Editing a minibinder against a 2'-5' RNA ligase family protein

The target is a 2'-5' RNA ligase family protein from Nitrososphaerota.

Target sequence: MFSIWVEPATKDAKYLLQIICNLGKKYHSNTFNPHITMYSGIRSVSDAKLAIQNCKDMRKFTVMATDLTFSDNLWKTVFVNVEKNQRLKQIHTTVKKNIRQSTKYRFNPHISLIYKKMGDSKKQEIIDGLKIKQKFTFDKISVITSSRNVEKWEVIDRVVLK

Starting binder sequence: SRYQREFLRLLRRLVGLVGDEDLEELLERLEEMEDADDFFDEAISEQVRIEQIAAASGSPEARRLFDQMADATEEYLAEEDPDFFNQ

All structures and outcomes here are computed predictions, not experimental measurements.

The first variant makes the edit T73I in binder helix 4, where threonine has no lasting contact with the target. It ranks far better than the start and becomes the incumbent, the design on which further edits are made. I73 rests against target M1, suggesting that a larger, nonpolar side chain suits this methionine. Binder Q47 also gains contacts with target M1 and F2, while binder D41 loses its salt bridge to target R148.

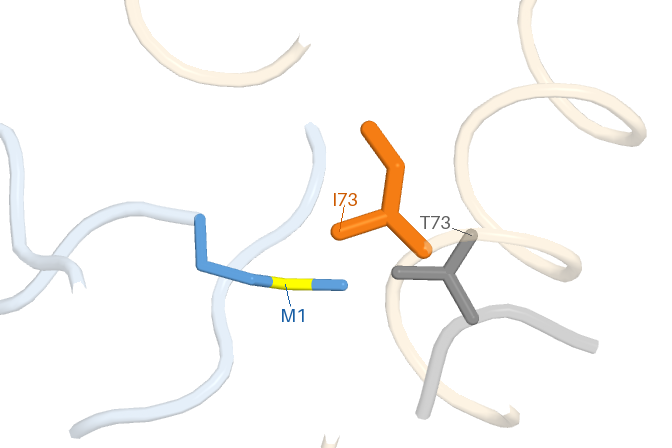
T73I beside target M1, with the old side chain gray, the new one orange and the target blue. These views use one predicted model apiece and draw its polar contacts as dashes; the discussion ignores those that don't recur across predictions.

D71E and N86Q change a helix 4 aspartate paired with target R43 and a tail asparagine that grazes the target around K104. The variant ranks better, and both edits are kept. E71 lies against R43 without the salt bridge, while Q86 hydrogen-bonds to the backbone of target K104 and R106. Glutamine's reach may help, but the effects are not separated here.

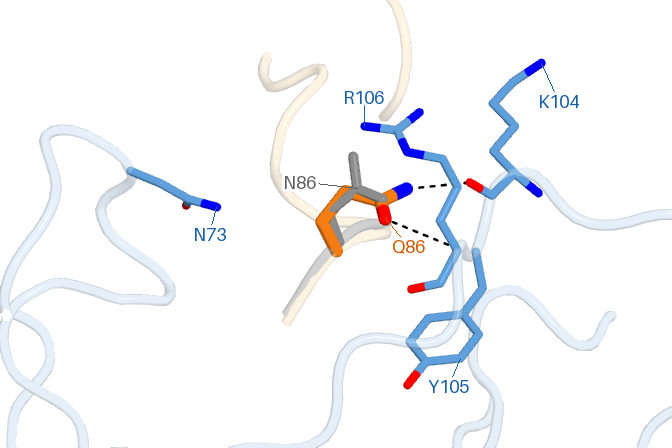
N86Q with target N73, K104, Y105 and R106.

D41T alters a helix 3 residue that skims target S147, N149 and K152, and A78T a helix 4 residue touching target K104. Together they rank worse. T41 meets K152, but T78 draws away from K104, and binder D81 loses its salt bridge to target R148. These losses may outweigh the gains.

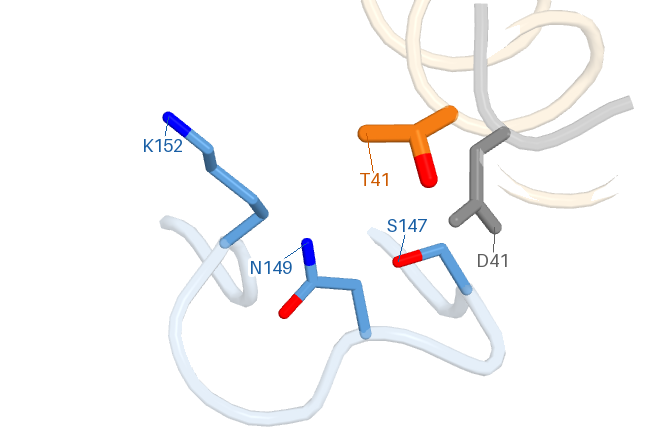
D41T with target S147, N149 and K152.

F85A replaces a tail phenylalanine that sits against target G41 and K104. The result ranks worse. Alanine only brushes target S40 and Y105, probably because a methyl group cannot cover the surface the ring did.

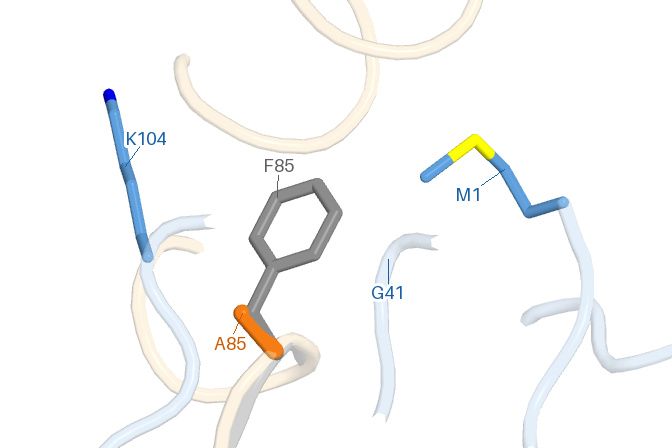
F85A with target M1, G41 and K104.

E71D restores aspartate beside target R43, while D81L replaces a tail residue that hydrogen-bonds to target W75 and pairs with target R148. This variant ranks far worse. D71 regains its salt bridge, whereas L81 keeps only nonpolar contact with R148. Losing the acid at 81 is a plausible cause, though the reversion may contribute.

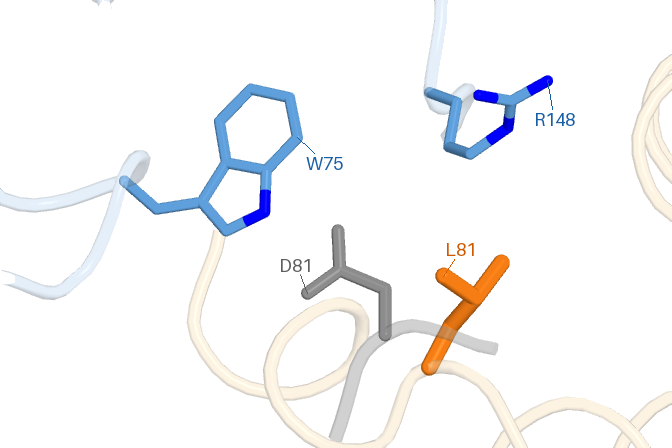
D81L with target W75 and R148.

I44F changes a helix 3 contact with target S147, and Q87L the last binder residue, which lies against target W75 and W153. The pair ranks far worse. L87 retains the tryptophan contacts, and F44 spreads across target M1 and T145 to S147. Binder I73 and Q47 lose interactions with M1, so the ring may be displacing useful partners.

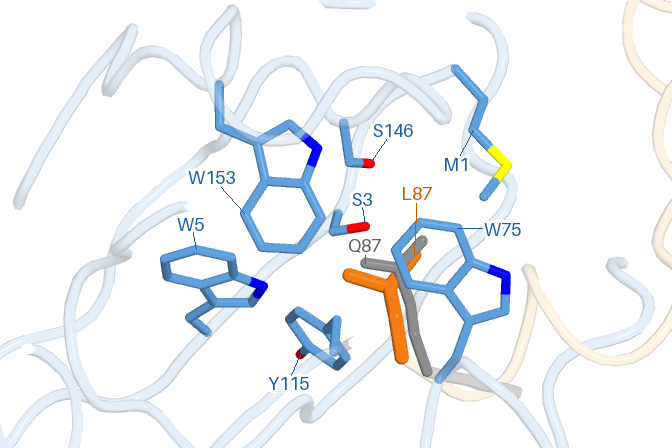
Q87L with target residues including W75, Y115, S146 and W153.

Y76E puts an acid in helix 4 where tyrosine only grazes target R148. It ranks worse than the incumbent. E76 finds no stable partner, and R148 forms a salt bridge with binder E80 instead of D81. The added charge may disturb a more favorable pairing.

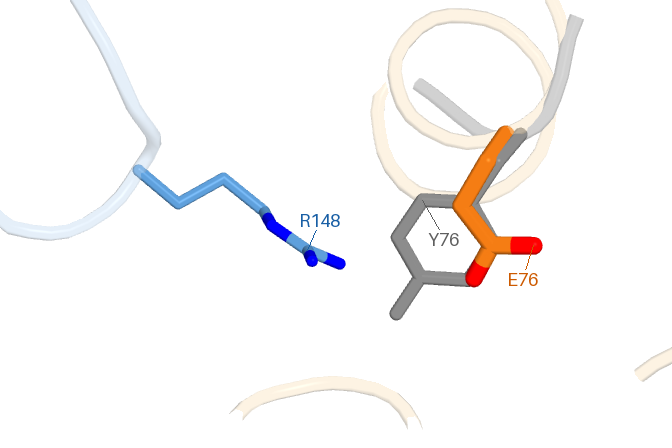
Y76E with target R148.

V48Y and E51Q both lie in helix 3, where valine touches target F2 and V45 and glutamate hydrogen-bonds along the target loop from S44 to S46. The ranking is far worse. Y48 extends to target T145 and I156, Q51 bonds to the backbone of target R43 and V45 but not to S44 or S46, and binder I73 leaves target M1. Crowding, the lost carboxylate or both could be responsible.

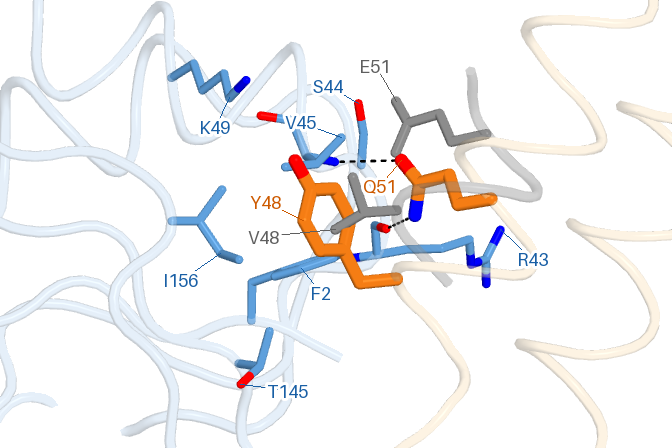
V48Y and E51Q with target residues including F2, R43, V45, T145 and I156.

Y76F removes a hydroxyl at the fringe of target R148, and F84W enlarges a tail ring nestled among target W75 and S146 to R148. This combination ranks far worse. No reliable bound arrangement emerges, so contacts cannot explain the result.

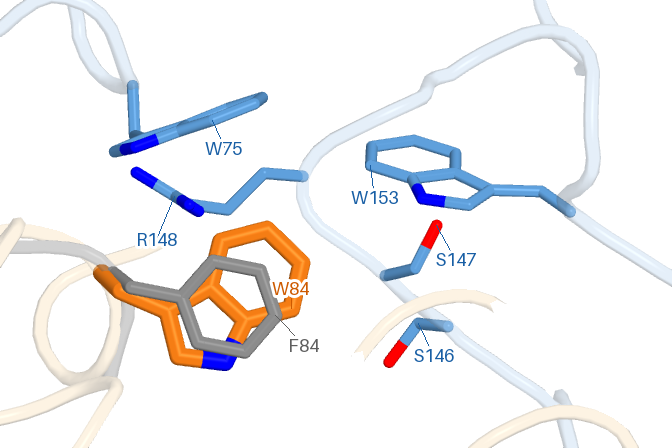
F84W with target W75, S146, S147, R148 and W153.

D41H and E80W replace acids with only glancing contacts, the former near target S147, N149 and K152, the latter in helix 4 near target R148. The variant ranks far worse. The binder shifts, with H41 reaching target M1 and F2 and W80 covering M1 and S146 to R148. These contacts seem to come at the expense of those made by binder I44 and Q47.

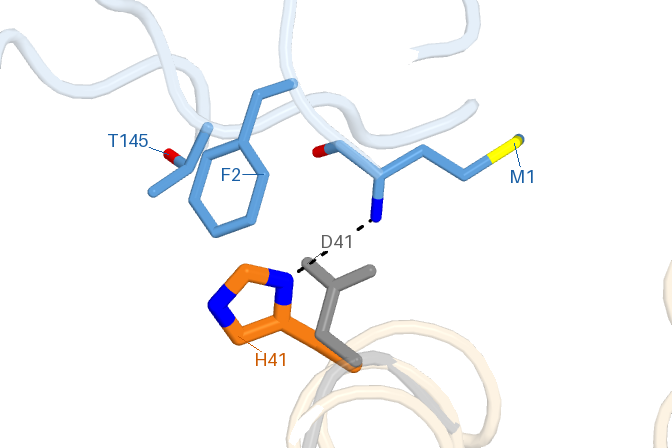
D41H with target M1, F2 and T145, the old binder overlaid on the new pose.

D41E lengthens that same loosely engaged aspartate, and V48A trims the valine against target F2 and V45. This pair ranks better and joins the incumbent. E41 hydrogen-bonds to target S147 and the backbone of N149, A48 keeps the valine's partners, and binder Q47 gains contacts with target M1 and R43. Longer reach at 41 and less bulk at 48 may each improve the fit.

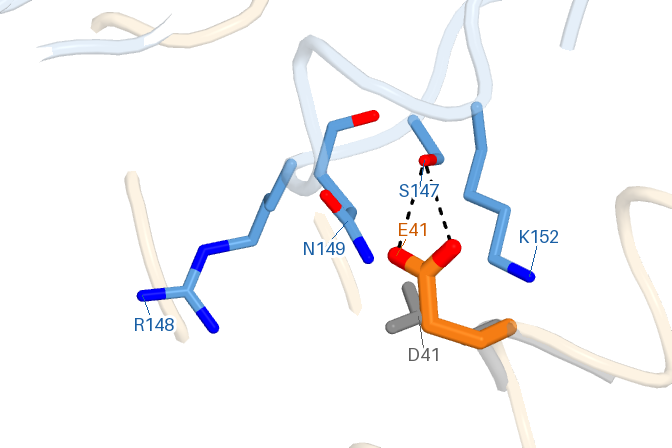
D41E with target S147, R148, N149 and K152.

R49K changes a helix 3 residue with no regular target partner, while Q86N reverts the glutamine bonded to the backbone of target K104 and R106. The ranking is essentially unchanged. K49 stays unengaged, and N86 keeps the bond to R106. Glutamine therefore looks dispensable in this setting, but the incumbent retains R49 and Q86.

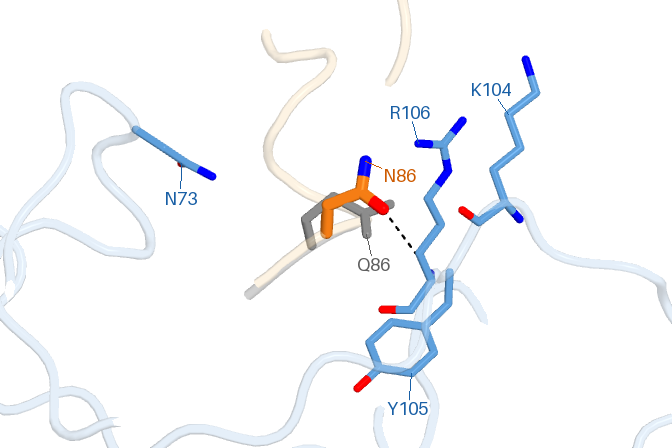
Q86N with target N73, K104, Y105 and R106.

E51T, made alone, replaces the glutamate that hydrogen-bonds to target S44, S46 and the backbone of V45. It ranks far worse. Threonine merely leans on V45, apparently lacking the reach and the carboxylate needed to accept hydrogen bonds from this loop.

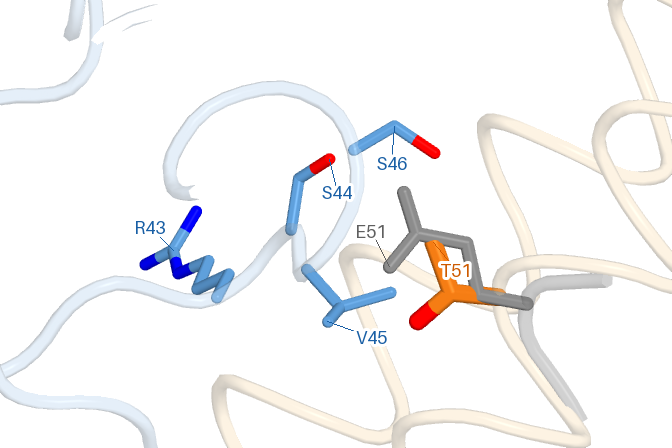
E51T with target R43, S44, V45 and S46.

I44L reshapes the side chain against target S147, and E51P replaces the glutamate bonded to target S44 to S46. Again the variant ranks far worse. L44 moves to target M1, and P51 has no lasting contact. The missing hydrogen bonds probably matter, and proline may also distort helix 3.

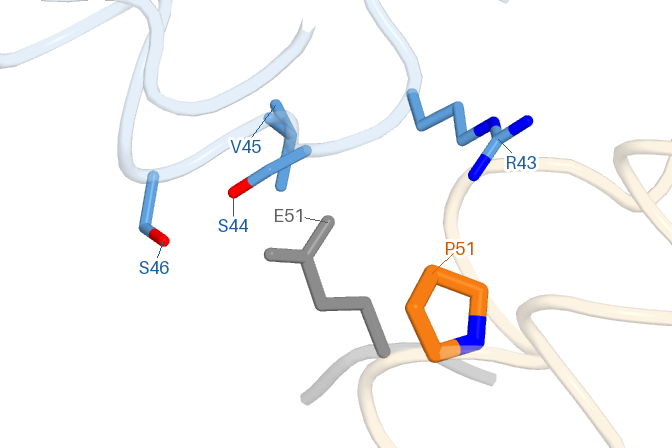
E51P with target R43, S44, V45 and S46.

Q47E puts a charge on the helix 3 residue bonded to the backbone of target M1 and R43, while E51M offers target S44 to S46 a nonpolar partner in place of glutamate. The two rank far worse, and the binder cannot be placed with confidence. The outcome fits a need for E51, but there are no contacts to show which edit matters.

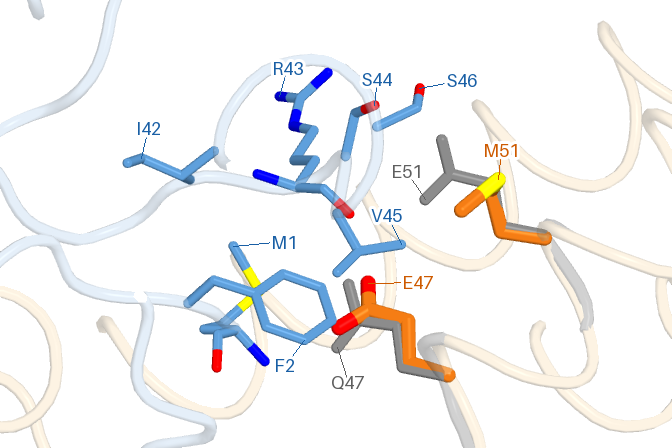
Q47E and E51M overlaid on the earlier pose, with target M1, F2 and I42 to S46.

E74D shortens a helix 4 glutamate that touches target M1 and forms salt bridges with target R43 and K104. Alongside it, D81T replaces the acid bonded to target W75 and R148. The design ranks far worse. Its placement is too uncertain to read, so disrupted charge pairing is only a possible explanation.

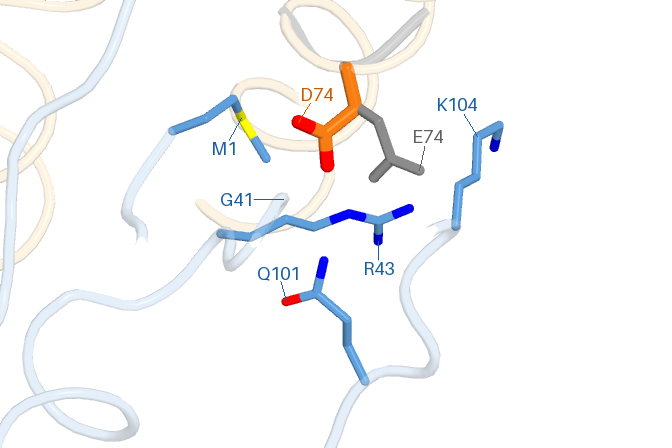
E74D overlaid on the earlier pose, with target M1, G41, R43, Q101 and K104.

F85V puts a small branched side chain where the ring meets target G41 and K104. It ranks worse. V85 touches target K104 and Y105 and bonds through its backbone to target S40, but no longer reaches G41. As with alanine, a smaller residue seems unable to fill the ring's place.

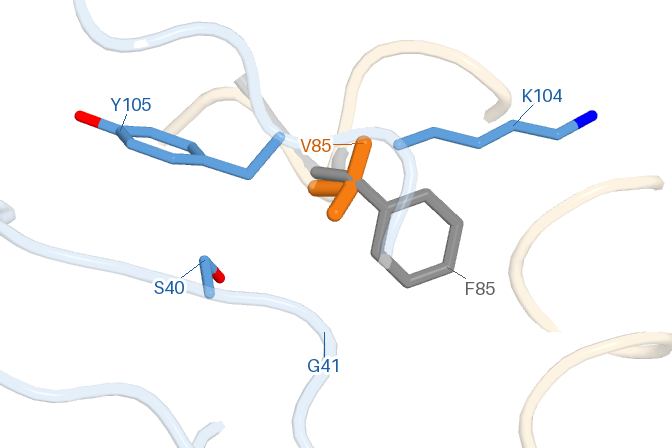
F85V with target S40, G41, K104 and Y105.

D37M replaces a helix 3 acid paired with target R148, and Q47D the glutamine engaging target M1, F2 and R43. This variant ranks far worse. M37 finds no steady partner, D47 holds only M1, and binder E51 loses its bond to target S46. Either the missing salt bridge or the shorter, charged residue at 47 could account for this.

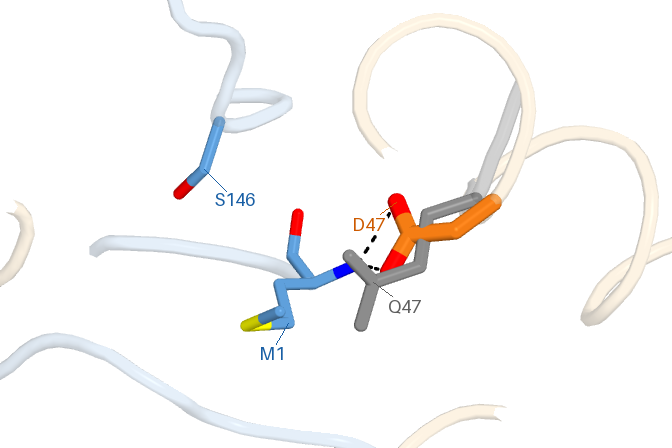
Q47D with target M1 and S146, the old binder overlaid on the new pose.

The best design overall carries D41E, V48A, D71E, T73I and N86Q. It ranks far better than the start, and its interface is predicted with confidence.

Final binder sequence: SRYQREFLRLLRRLVGLVGDEDLEELLERLEEMEDADDFFEEAISEQARIEQIAAASGSPEARRLFDQMAEAIEEYLAEEDPDFFQQ

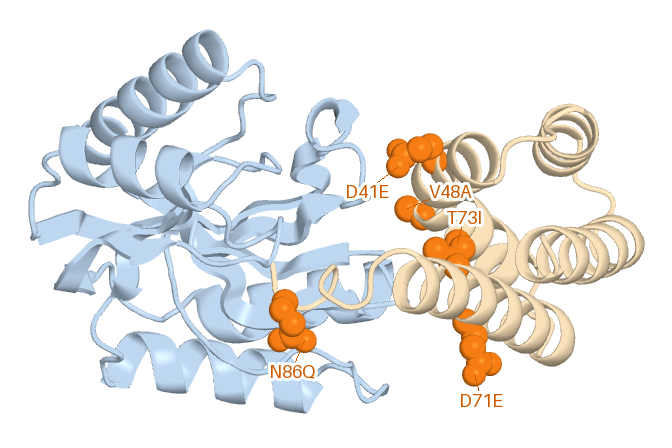
The final complex, with the target pale blue, the binder pale orange and side chains that differ from the start as orange spheres.

The predictions favor a binder with nonpolar I73 against target M1, glutamate at 51 to hydrogen-bond with target S44 to S46, and the ring of F85 against target G41 and K104. Single edits support each of these choices. Paired edits suggest, less directly, keeping neutral Q47 for the target backbone, F84 beside target W75, and acids at binder positions 37, 74 and 81 facing the basic target residues R43, K104 and R148. They also favor glutamate at 41 together with alanine at 48, while position 86 appears to accept either amide.

The predictions disfavor replacing binder E51, shrinking F85 or adding an acid at 76. Larger aromatic residues at binder positions 44, 48, 80 and 84 also call for caution: each appears only alongside another edit, but all those variants rank far worse, even where the new ring touches more of the target.